# Side-chain swaps in a minibinder for a bacterial DUF4258 protein

The starting design is an 81-residue helical minibinder that rests its first helix against a bacterial DUF4258 domain-containing protein, with support from its N-terminal loop and its second and fourth helices.

Target sequence: MDYRLTRHAIEGLGERSIPLQLVEMVLADPEQQFEEDGLMVYQSRFEGTQGKTYLLRVFVNTAVSPARVVTVYRTSKLNKYWR

Starting binder: QNYYEDDGGLSELLIDNLYMMMRLAYGKLSPSMQKKFDKLANMDREENIKEVKLMIESYKKNPKLANVVKEAEIVLKKLSQ

Computed backbone of the complex, before any changes:
């Protein structure tokens, strides 16, 4: 899908130390996607060191063109967000 | 809103990023390489700086690892702040 990041999303990537390539991968081929609170959520699992697994969650406003990435965050709490 | 819910240290998160980039470039890593990354995730900041510099030098000649080197340079910059 055609998309671009808002300034807030770009700044958040830096502040949260989230590599842009991971966001690009999730948006190109998400493991899960669903609507949450008026936004589309695209999310995938990524393996870290020491057997850790992270979930990267990408929130997108798809009501505009190009779609706008609003927020991205990474969490180890898969039980809470994995569907 | 605060969307960050992981309480790991900054150095550990940065090493996990580098590991993830390495996994994207190679898929499966050898057991010895996995041990190296696990060890690196447990080192202190100064040791991480030394090791990340060595990775950049070692990997820069391999075009498959260009994105790993790019991330390693970002990681080095953040560790050095």
């Amino acid at each position: 899908m055609d998309y671009r990041l808002t300034r807030h999303a770009i700044e958040g990537l830096g502040e949260r130390s989230i590599p842009l390539q991971l966001v690009e991968m999730v948006l190109a081929d998400p493991e899960q996607q669903f609507e949450e609170d008026g936004l589309m959520v695209y999310q995938s699992r990524f393996e870290g060191t020491q057997g850790k697994t992270y979930l990267l969650r990408v929130f997108v406003n798809t009501a505009v063109s190009p779609a706008r990435v609003v927020t991205v965050y990474r969490t180890s709490k898969l039980n809470k967000y994995w569907r | 809103q605060n969307y960050y819910e992981d309480d790991g240290g900054l150095s550990e998160l940065l090493i996990d990023n580098l590991y993830m980039m390495m996994r994207l470039a190679y898929g499966k890593l050898s057991p010895s390489m996995q041990k190296k990354f696990d060890k690196l995730a447990n080192m202190d900041r100064e040791e991480n700086i030394k090791e990340v510099k060595l990775m950049i030098e070692s990997y820069k000649k391999n075009p498959k690892l260009a994105n790993v080197v790019k991330e390693a340079e970002i990681v080095l910059k953040k560790l050095s702040q």

On the first helix, binder D16 and N17 make hydrogen bonds, while binder M20 lies against target L22, F46 and Y54. The binder's acidic N-terminal loop passes target R16, Y73 and K77. All structures and outcomes here are computed predictions, with nothing measured in a laboratory.

Each round makes paired swaps in the parent sequence, meaning the best design so far, and is judged against it. Residues belong to the binder unless marked as the target's.

## Round 1: L to S at position 10, S to D at position 11

Loop residue L10 grazes target S17, and S11, on the first helix, has no lasting contact. What verdict would you give these swaps for binding the target?

Favourable: predicted binding goes up, and both are kept. Neither new residue holds a contact, although M20 now meets target E47. The contacts do not clearly explain the gain.

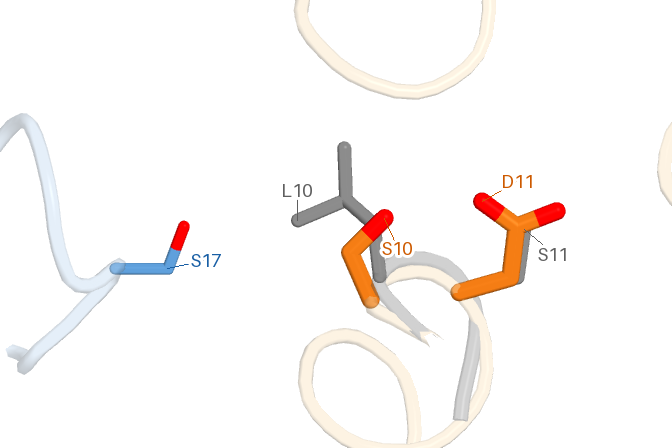
L to S at position 10 and S to D at position 11 near target S17, with old side chains gray, new ones orange and target residues blue. Dashes in these pictures mark polar contacts in a single prediction; the text goes by what most predictions agree on, which may be fewer bonds.

## Round 2: D to E at position 7, D to Q at position 16

Loop residue D7 has no regular partner. D16 hydrogen-bonds to target T49 and Y54 and forms a salt bridge with target K52. Are these swaps bad news for binding?

Yes, predicted binding is far worse, and the parent sequence stays. The variant cannot be placed reliably on the target. Glutamine is longer than aspartate and uncharged, so disruption around position 16 is the likelier cause.

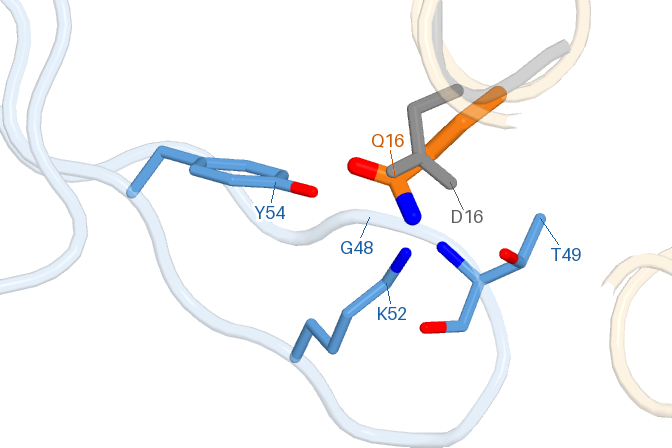
D to Q at position 16, overlaid on the parent pose beside target G48, T49, K52 and Y54.

## Round 3: L to V at position 13, A to E at position 41

L13, on the first helix, leans on target Y54, and A41, on the second, touches target T49. Do these swaps reduce the binder's hold?

Yes, the predicted hold is reduced, and both are dropped. E41 gains a salt bridge to target K52, but V13 only skims the surface and N42 loses its hydrogen bond to target Q50. Valine may be too short to replace leucine here.

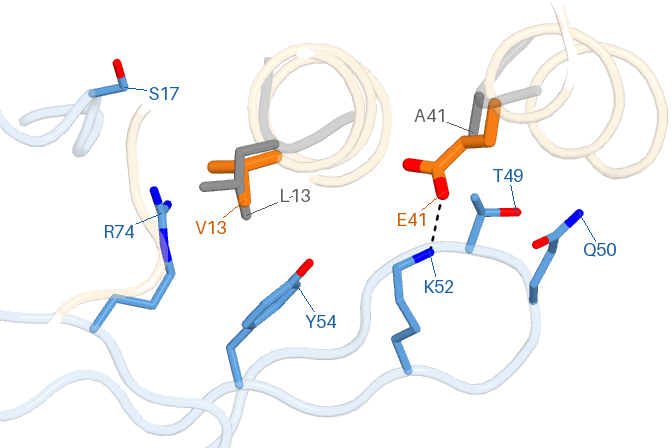
L to V at position 13 and A to E at position 41, with target T49, Q50, K52 and Y54.

## Round 4: Y to D at position 4, E to M at position 12

Loop residue Y4 rests on target R16, while E12, on the first helix, pairs with target K52. How would you judge these swaps?

Favourably: modelled binding rises, and both enter the parent sequence. D4 forms salt bridges with target K77 and K80, a hydrogen bond to target Y81 and a backbone hydrogen bond to target T75. E5 now pairs with target R16. M12 makes little contact, and the salt bridges to target K52 disappear, so the gain probably comes from matching an acidic loop to a basic patch.

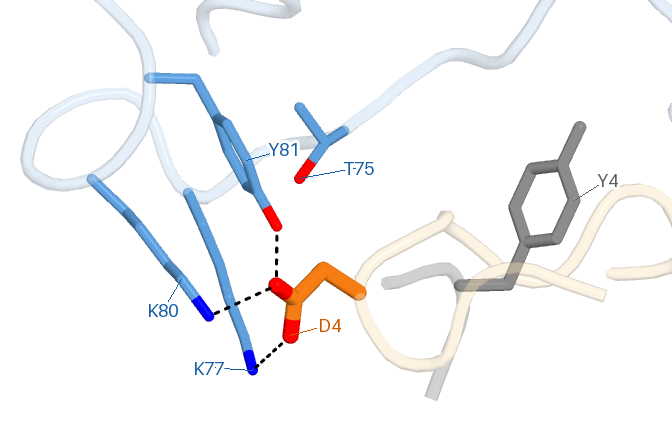
Y to D at position 4 among target T75, K77, K80 and Y81, with the old binder overlaid on the new pose.

## Round 5: D to F at position 4, L to N at position 13

D4 bridges target K77 and K80, and L13 sits against target Y54. Is replacing them bad news for binding?

Yes, predicted binding falls, and neither swap is kept. The binder shifts, F4 only brushes target T71, and N13 has no stable contact. Losing a charged anchor and losing nonpolar packing could both contribute.

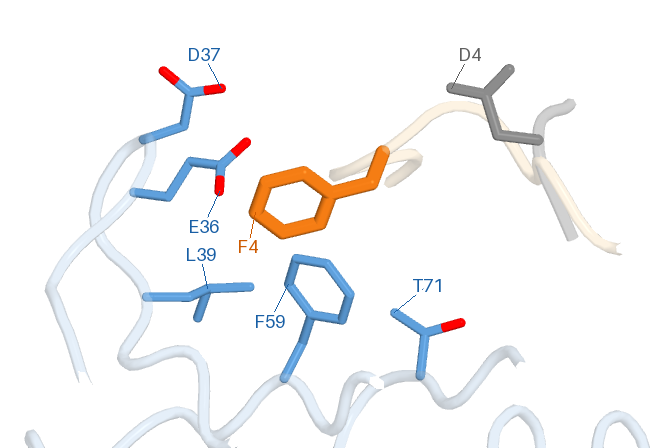
D to F at position 4 near target L39, F59 and T71, with the old binder overlaid on the new pose.

## Round 6: D to N at position 6, F to L at position 37

Loop residue D6 hydrogen-bonds to target S76 and, backbone to backbone, to target R74. F37, on the second helix, grazes target T49. Do these swaps loosen the hold?

Yes, the predicted hold is much weaker, so the parent sequence stands. L37 remains marginal, but N6 disengages, the binder moves, and D4 loses target T75 and K77. Asparagine keeps aspartate's size, which suggests that the loop depends on the charge or hydrogen-bonding pattern of this carboxylate.

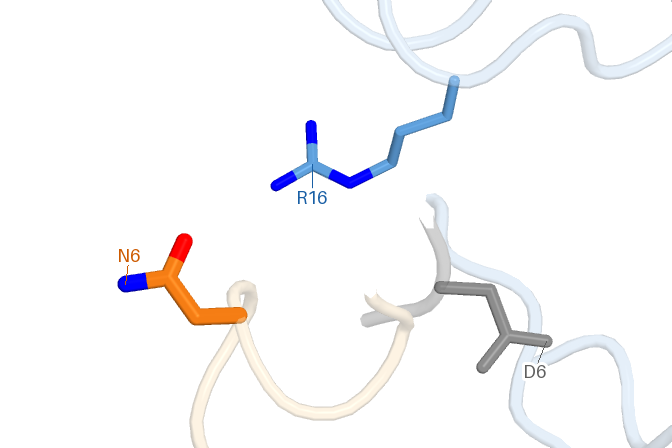
D to N at position 6 near target R16, with the old binder overlaid on the new pose.

## Round 7: N to S at position 2, L to F at position 13

Loop residue N2 just reaches target Y73, and L13 contacts target Y54. What is your verdict on this pair?

Unfavourable: computed binding goes down, and the pair is discarded. S2 has no lasting contact, and F13 lies against target R74 instead of Y54. Y3 gains contacts, but D6 loses target Y54 and M20 loses target E47. The bulky ring may unsettle nearby packing.

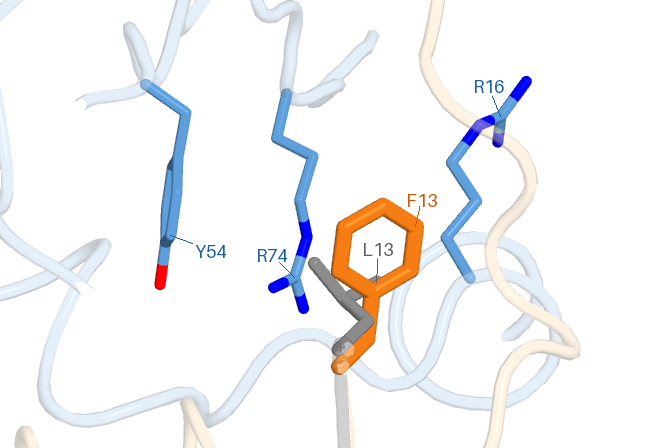
L to F at position 13, with target R16, Y54 and R74.

## Round 8: L to N at position 13, M to F at position 20

Both old residues touch target Y54, and M20 also meets target F46 and E47. Do these swaps spell trouble for binding?

Yes, predicted binding drops sharply, and neither is retained. F20 adds contacts with target L22 and G48, but N13 only grazes target R74, and D4 lets go of target T75 and K77. A polar residue at 13, a rigid ring at 20, or both may seat the helix in a way that strains the loop.

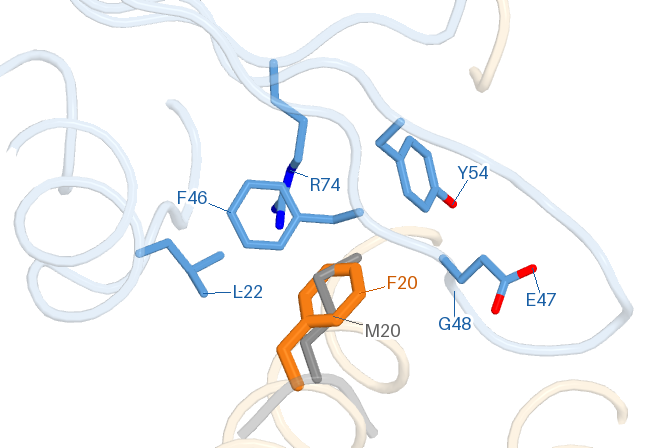
M to F at position 20, with target L22, F46, E47, G48 and Y54.

## Round 9: D to G at position 4, N to H at position 17

D4 ties the loop to target K77 and K80. N17 touches target P19 and hydrogen-bonds to target R74 and the backbone of target S17. Does the hold suffer?

Yes, the predicted hold suffers greatly, and the parent sequence remains. No dependable arrangement emerges. Glycine removes the carboxylate and histidine changes the hydrogen-bond geometry, so two anchors may fail together.

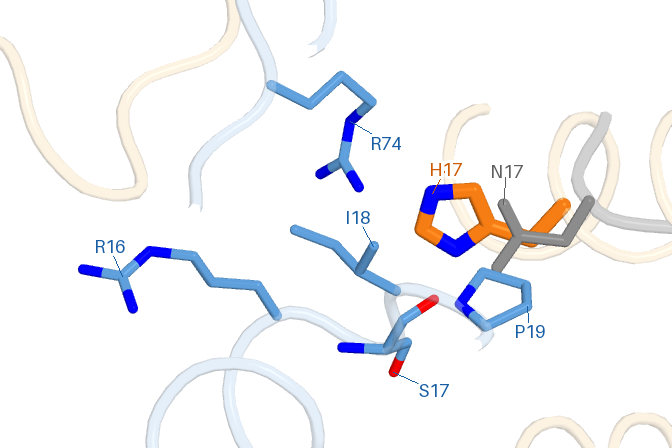
N to H at position 17, with target S17, P19 and R74.

## Round 10: R to L at position 23, E to I at position 71

R23, on the first helix, lightly touches target E47, and E71, on the fourth, rests on target P19. How would you rate these swaps?

Very unfavourably: modelled binding goes far down, and both are rejected. The new residues keep similar contacts, yet the binder shifts and its loop loses interactions with target R16, T75 and K77. The local contacts do not explain this distant effect.

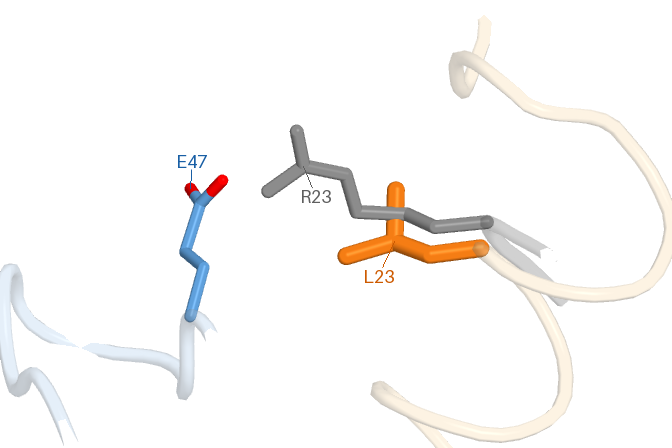
R to L at position 23 beside target E47.

## Round 11: L to I at position 13, M to I at position 20

L13 meets target Y54, while M20 spans target F46, E47 and Y54. Are two isoleucines bad news for binding?

No, they are good news: predicted binding improves, and both join the parent sequence. I13 reaches target Y54 and R74, and I20 settles against target L22 and F46. Compact, branched nonpolar side chains seem to fit this largely hydrophobic surface, though neither swap can be credited alone.

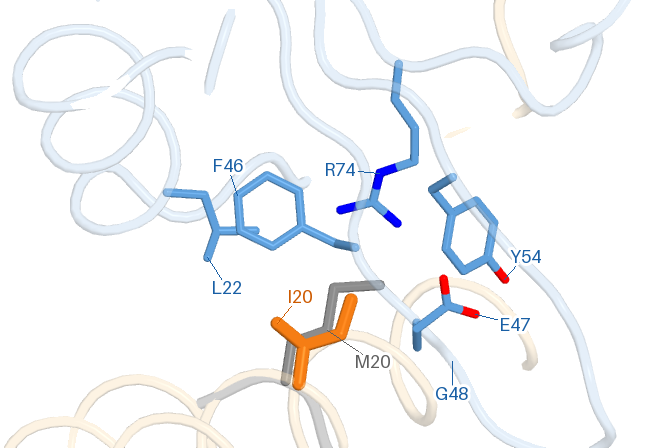
M to I at position 20, with target L22, F46, E47 and Y54.

## Round 12: D to T at position 4, Y to S at position 19

D4 pairs with target K77 and K80, and Y19, on the first helix, covers target E47, G48 and T49. Do these swaps weaken the hold?

Yes, the computed hold is far weaker, and both are set aside. T4 merely brushes target Y73, S19 loses touch, and the binder shifts, breaking the backbone bond between D6 and target R74. Small hydroxyl side chains probably replace neither the charge nor the broad ring.

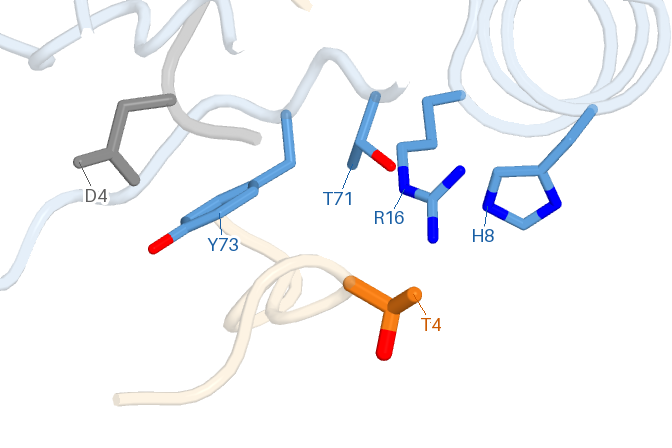
D to T at position 4 near target H8, R16, T71 and Y73, with the old binder overlaid on the new pose.

## Round 13: N to K at position 2, E to K at position 5

N2 skims target Y73 and Y81, while E5 touches target Y73 and forms a salt bridge with target R16. What verdict do two lysines earn?

Unfavourable: predicted binding declines, and the parent sequence is unchanged. K2 hardly reaches target Y81, and K5 puts a positive charge beside target R16. Trading attraction for repulsion is the likely cost.

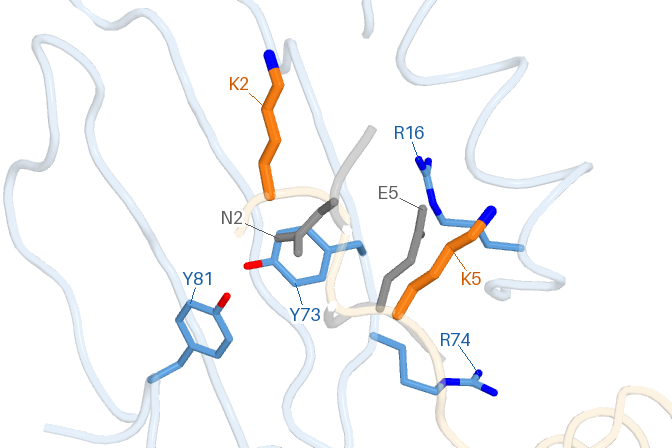
N to K at position 2 and E to K at position 5, with target R16, Y73, R74 and Y81.

## Round 14: D to E at position 38, N to D at position 67

D38, on the second helix, grazes target T49 and Q50. N67, on the fourth, hydrogen-bonds to target Q21. Is this pair bad news for binding?

Neither good nor bad: predicted binding is about the same, so the parent sequence stays. E38 remains peripheral, and D67 touches target Q21 without the hydrogen bond, suggesting that this bond contributes little.

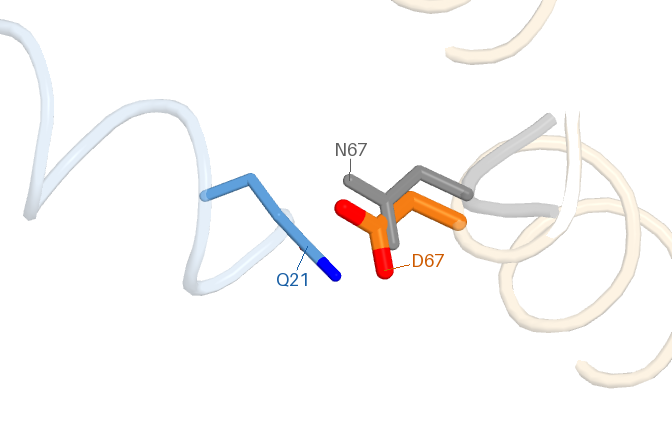
N to D at position 67 beside target Q21.

## Round 15: G to V at position 8, D to F at position 16

The backbone of loop residue G8 hydrogen-bonds to target S17, and D16 bonds to target T49 and Y54. Do these swaps reduce the hold?

Yes, the modelled hold is greatly reduced, and neither carries forward. The variant has no trustworthy placement. Phenylalanine cannot make aspartate's hydrogen bonds, and valine may restrict a loop shape that glycine allows.

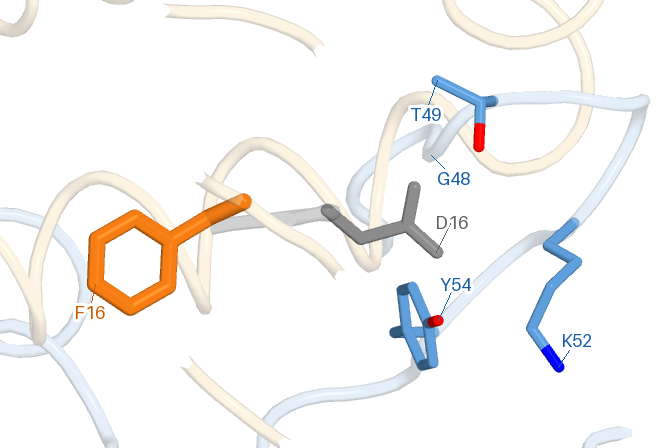
D to F at position 16, overlaid on the parent pose beside target G48, T49, K52 and Y54.

## Round 16: M to H at position 21, F to H at position 37

M21, on the first helix, lies against target Q21, and F37 scarcely meets target T49. How would you judge two histidines here?

Very unfavourably: predicted binding falls steeply, and both are dropped. H21 meets target P19, H37 has no regular partner, and the binder shifts, separating I13 from target Y54 and I20 from target L22. The polar rings might disturb the interface or the binder's own packing.

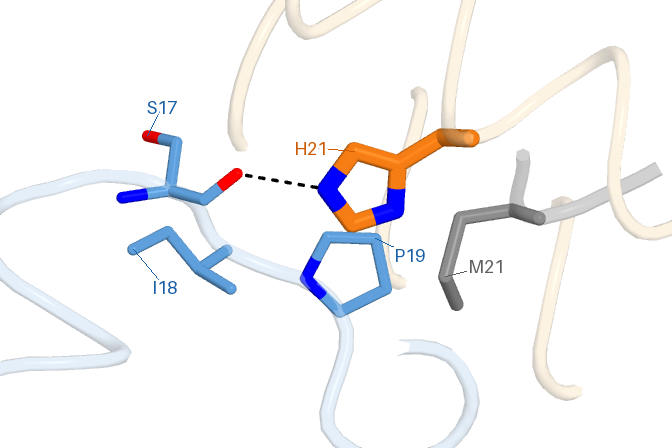
M to H at position 21 near target S17, I18 and P19, with the old binder overlaid on the new pose.

## Round 17: D to I at position 4, N to L at position 17

D4 engages target T75, K77, K80 and Y81, and N17 bonds to target S17 and R74. Do these swaps bode ill for binding?

Yes, computed binding is far worse, and the parent sequence stands. The complex is too uncertain for contacts to be read. The likely reason is that hydrocarbon side chains supply neither salt bridges nor hydrogen bonds.

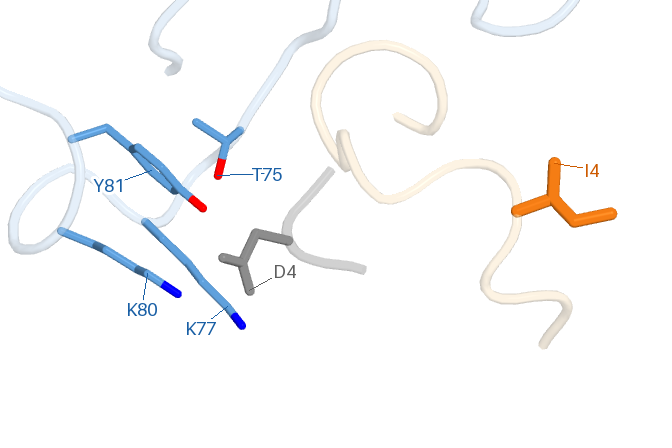
D to I at position 4, overlaid on the parent pose beside target T75, K77, K80 and Y81.

## Round 18: M to T at position 12, A to S at position 41

M12 rests on target K52, and A41 on target Q50. Do these swaps loosen the hold?

No, the predicted hold is essentially unaffected, and the parent sequence is retained. T12 still touches target K52, and S41 hydrogen-bonds to target T49 and Q50. Those bonds may only repay the cost of displacing water.

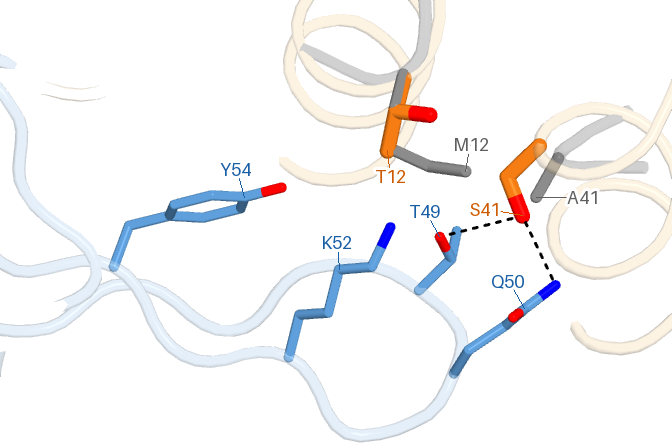
M to T at position 12 and A to S at position 41, with target T49, Q50, K52 and Y54.

## Round 19: E to D at position 5, K to E at position 78

E5 pairs with target R16. K78, on the fourth helix, hydrogen-bonds to target S17 and the backbone of target G14. What verdict would you give these swaps?

Unfavourable: predicted binding goes down, and neither is kept. D5 loses the salt bridge and only grazes target R74 and T75, while E78 keeps target S17 but loses target G14. Aspartate is probably too short at position 5, and glutamate cannot donate a hydrogen bond as lysine does.

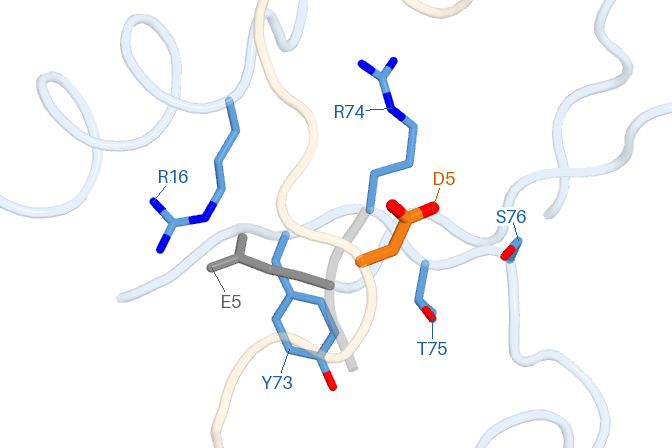
E to D at position 5, with target R16, Y73, R74 and T75.

## What this target wants from a binder

The best design carries the swaps from rounds 1, 4 and 11, giving D4, S10, D11, M12, I13 and I20. It is predicted to bind far better than the start, with a confidently modelled interface.

Final binder: QNYDEDDGGSDMILIDNLYIMMRLAYGKLSPSMQKKFDKLANMDREENIKEVKLMIESYKKNPKLANVVKEAEIVLKKLSQ

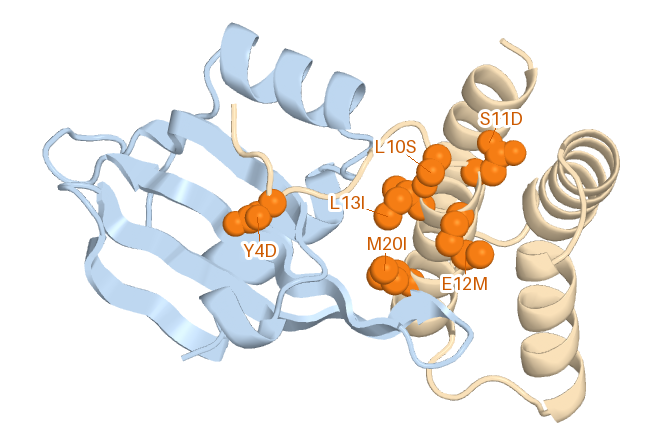
The final complex, with the target pale blue, the binder pale orange and side chains that differ from the start as orange spheres.

The predictions favour an acidic loop along the target's basic surface: D4 for target K77 and K80, the longer E5 for target R16, and D6 for hydrogen bonds to target S76. On the first helix, they favour short polar anchors, with D16 facing target T49 and Y54, and N17 facing target S17 and R74. Around these, I13 and I20 supply medium-sized nonpolar packing against target Y54, L22 and F46, while Y19 covers the target strand from E47 to T49. Positions 12, 38, 41 and 67 appear to accept modest changes.

Because every swap comes paired, rules for single positions remain inferences. Still, the predictions disfavour neutralizing or reversing the charges at positions 4 to 6, replacing D16 or N17, and making position 13 smaller, polar or aromatic. They also favour keeping loop and helix seated together, since added contacts at one site can accompany losses at the other.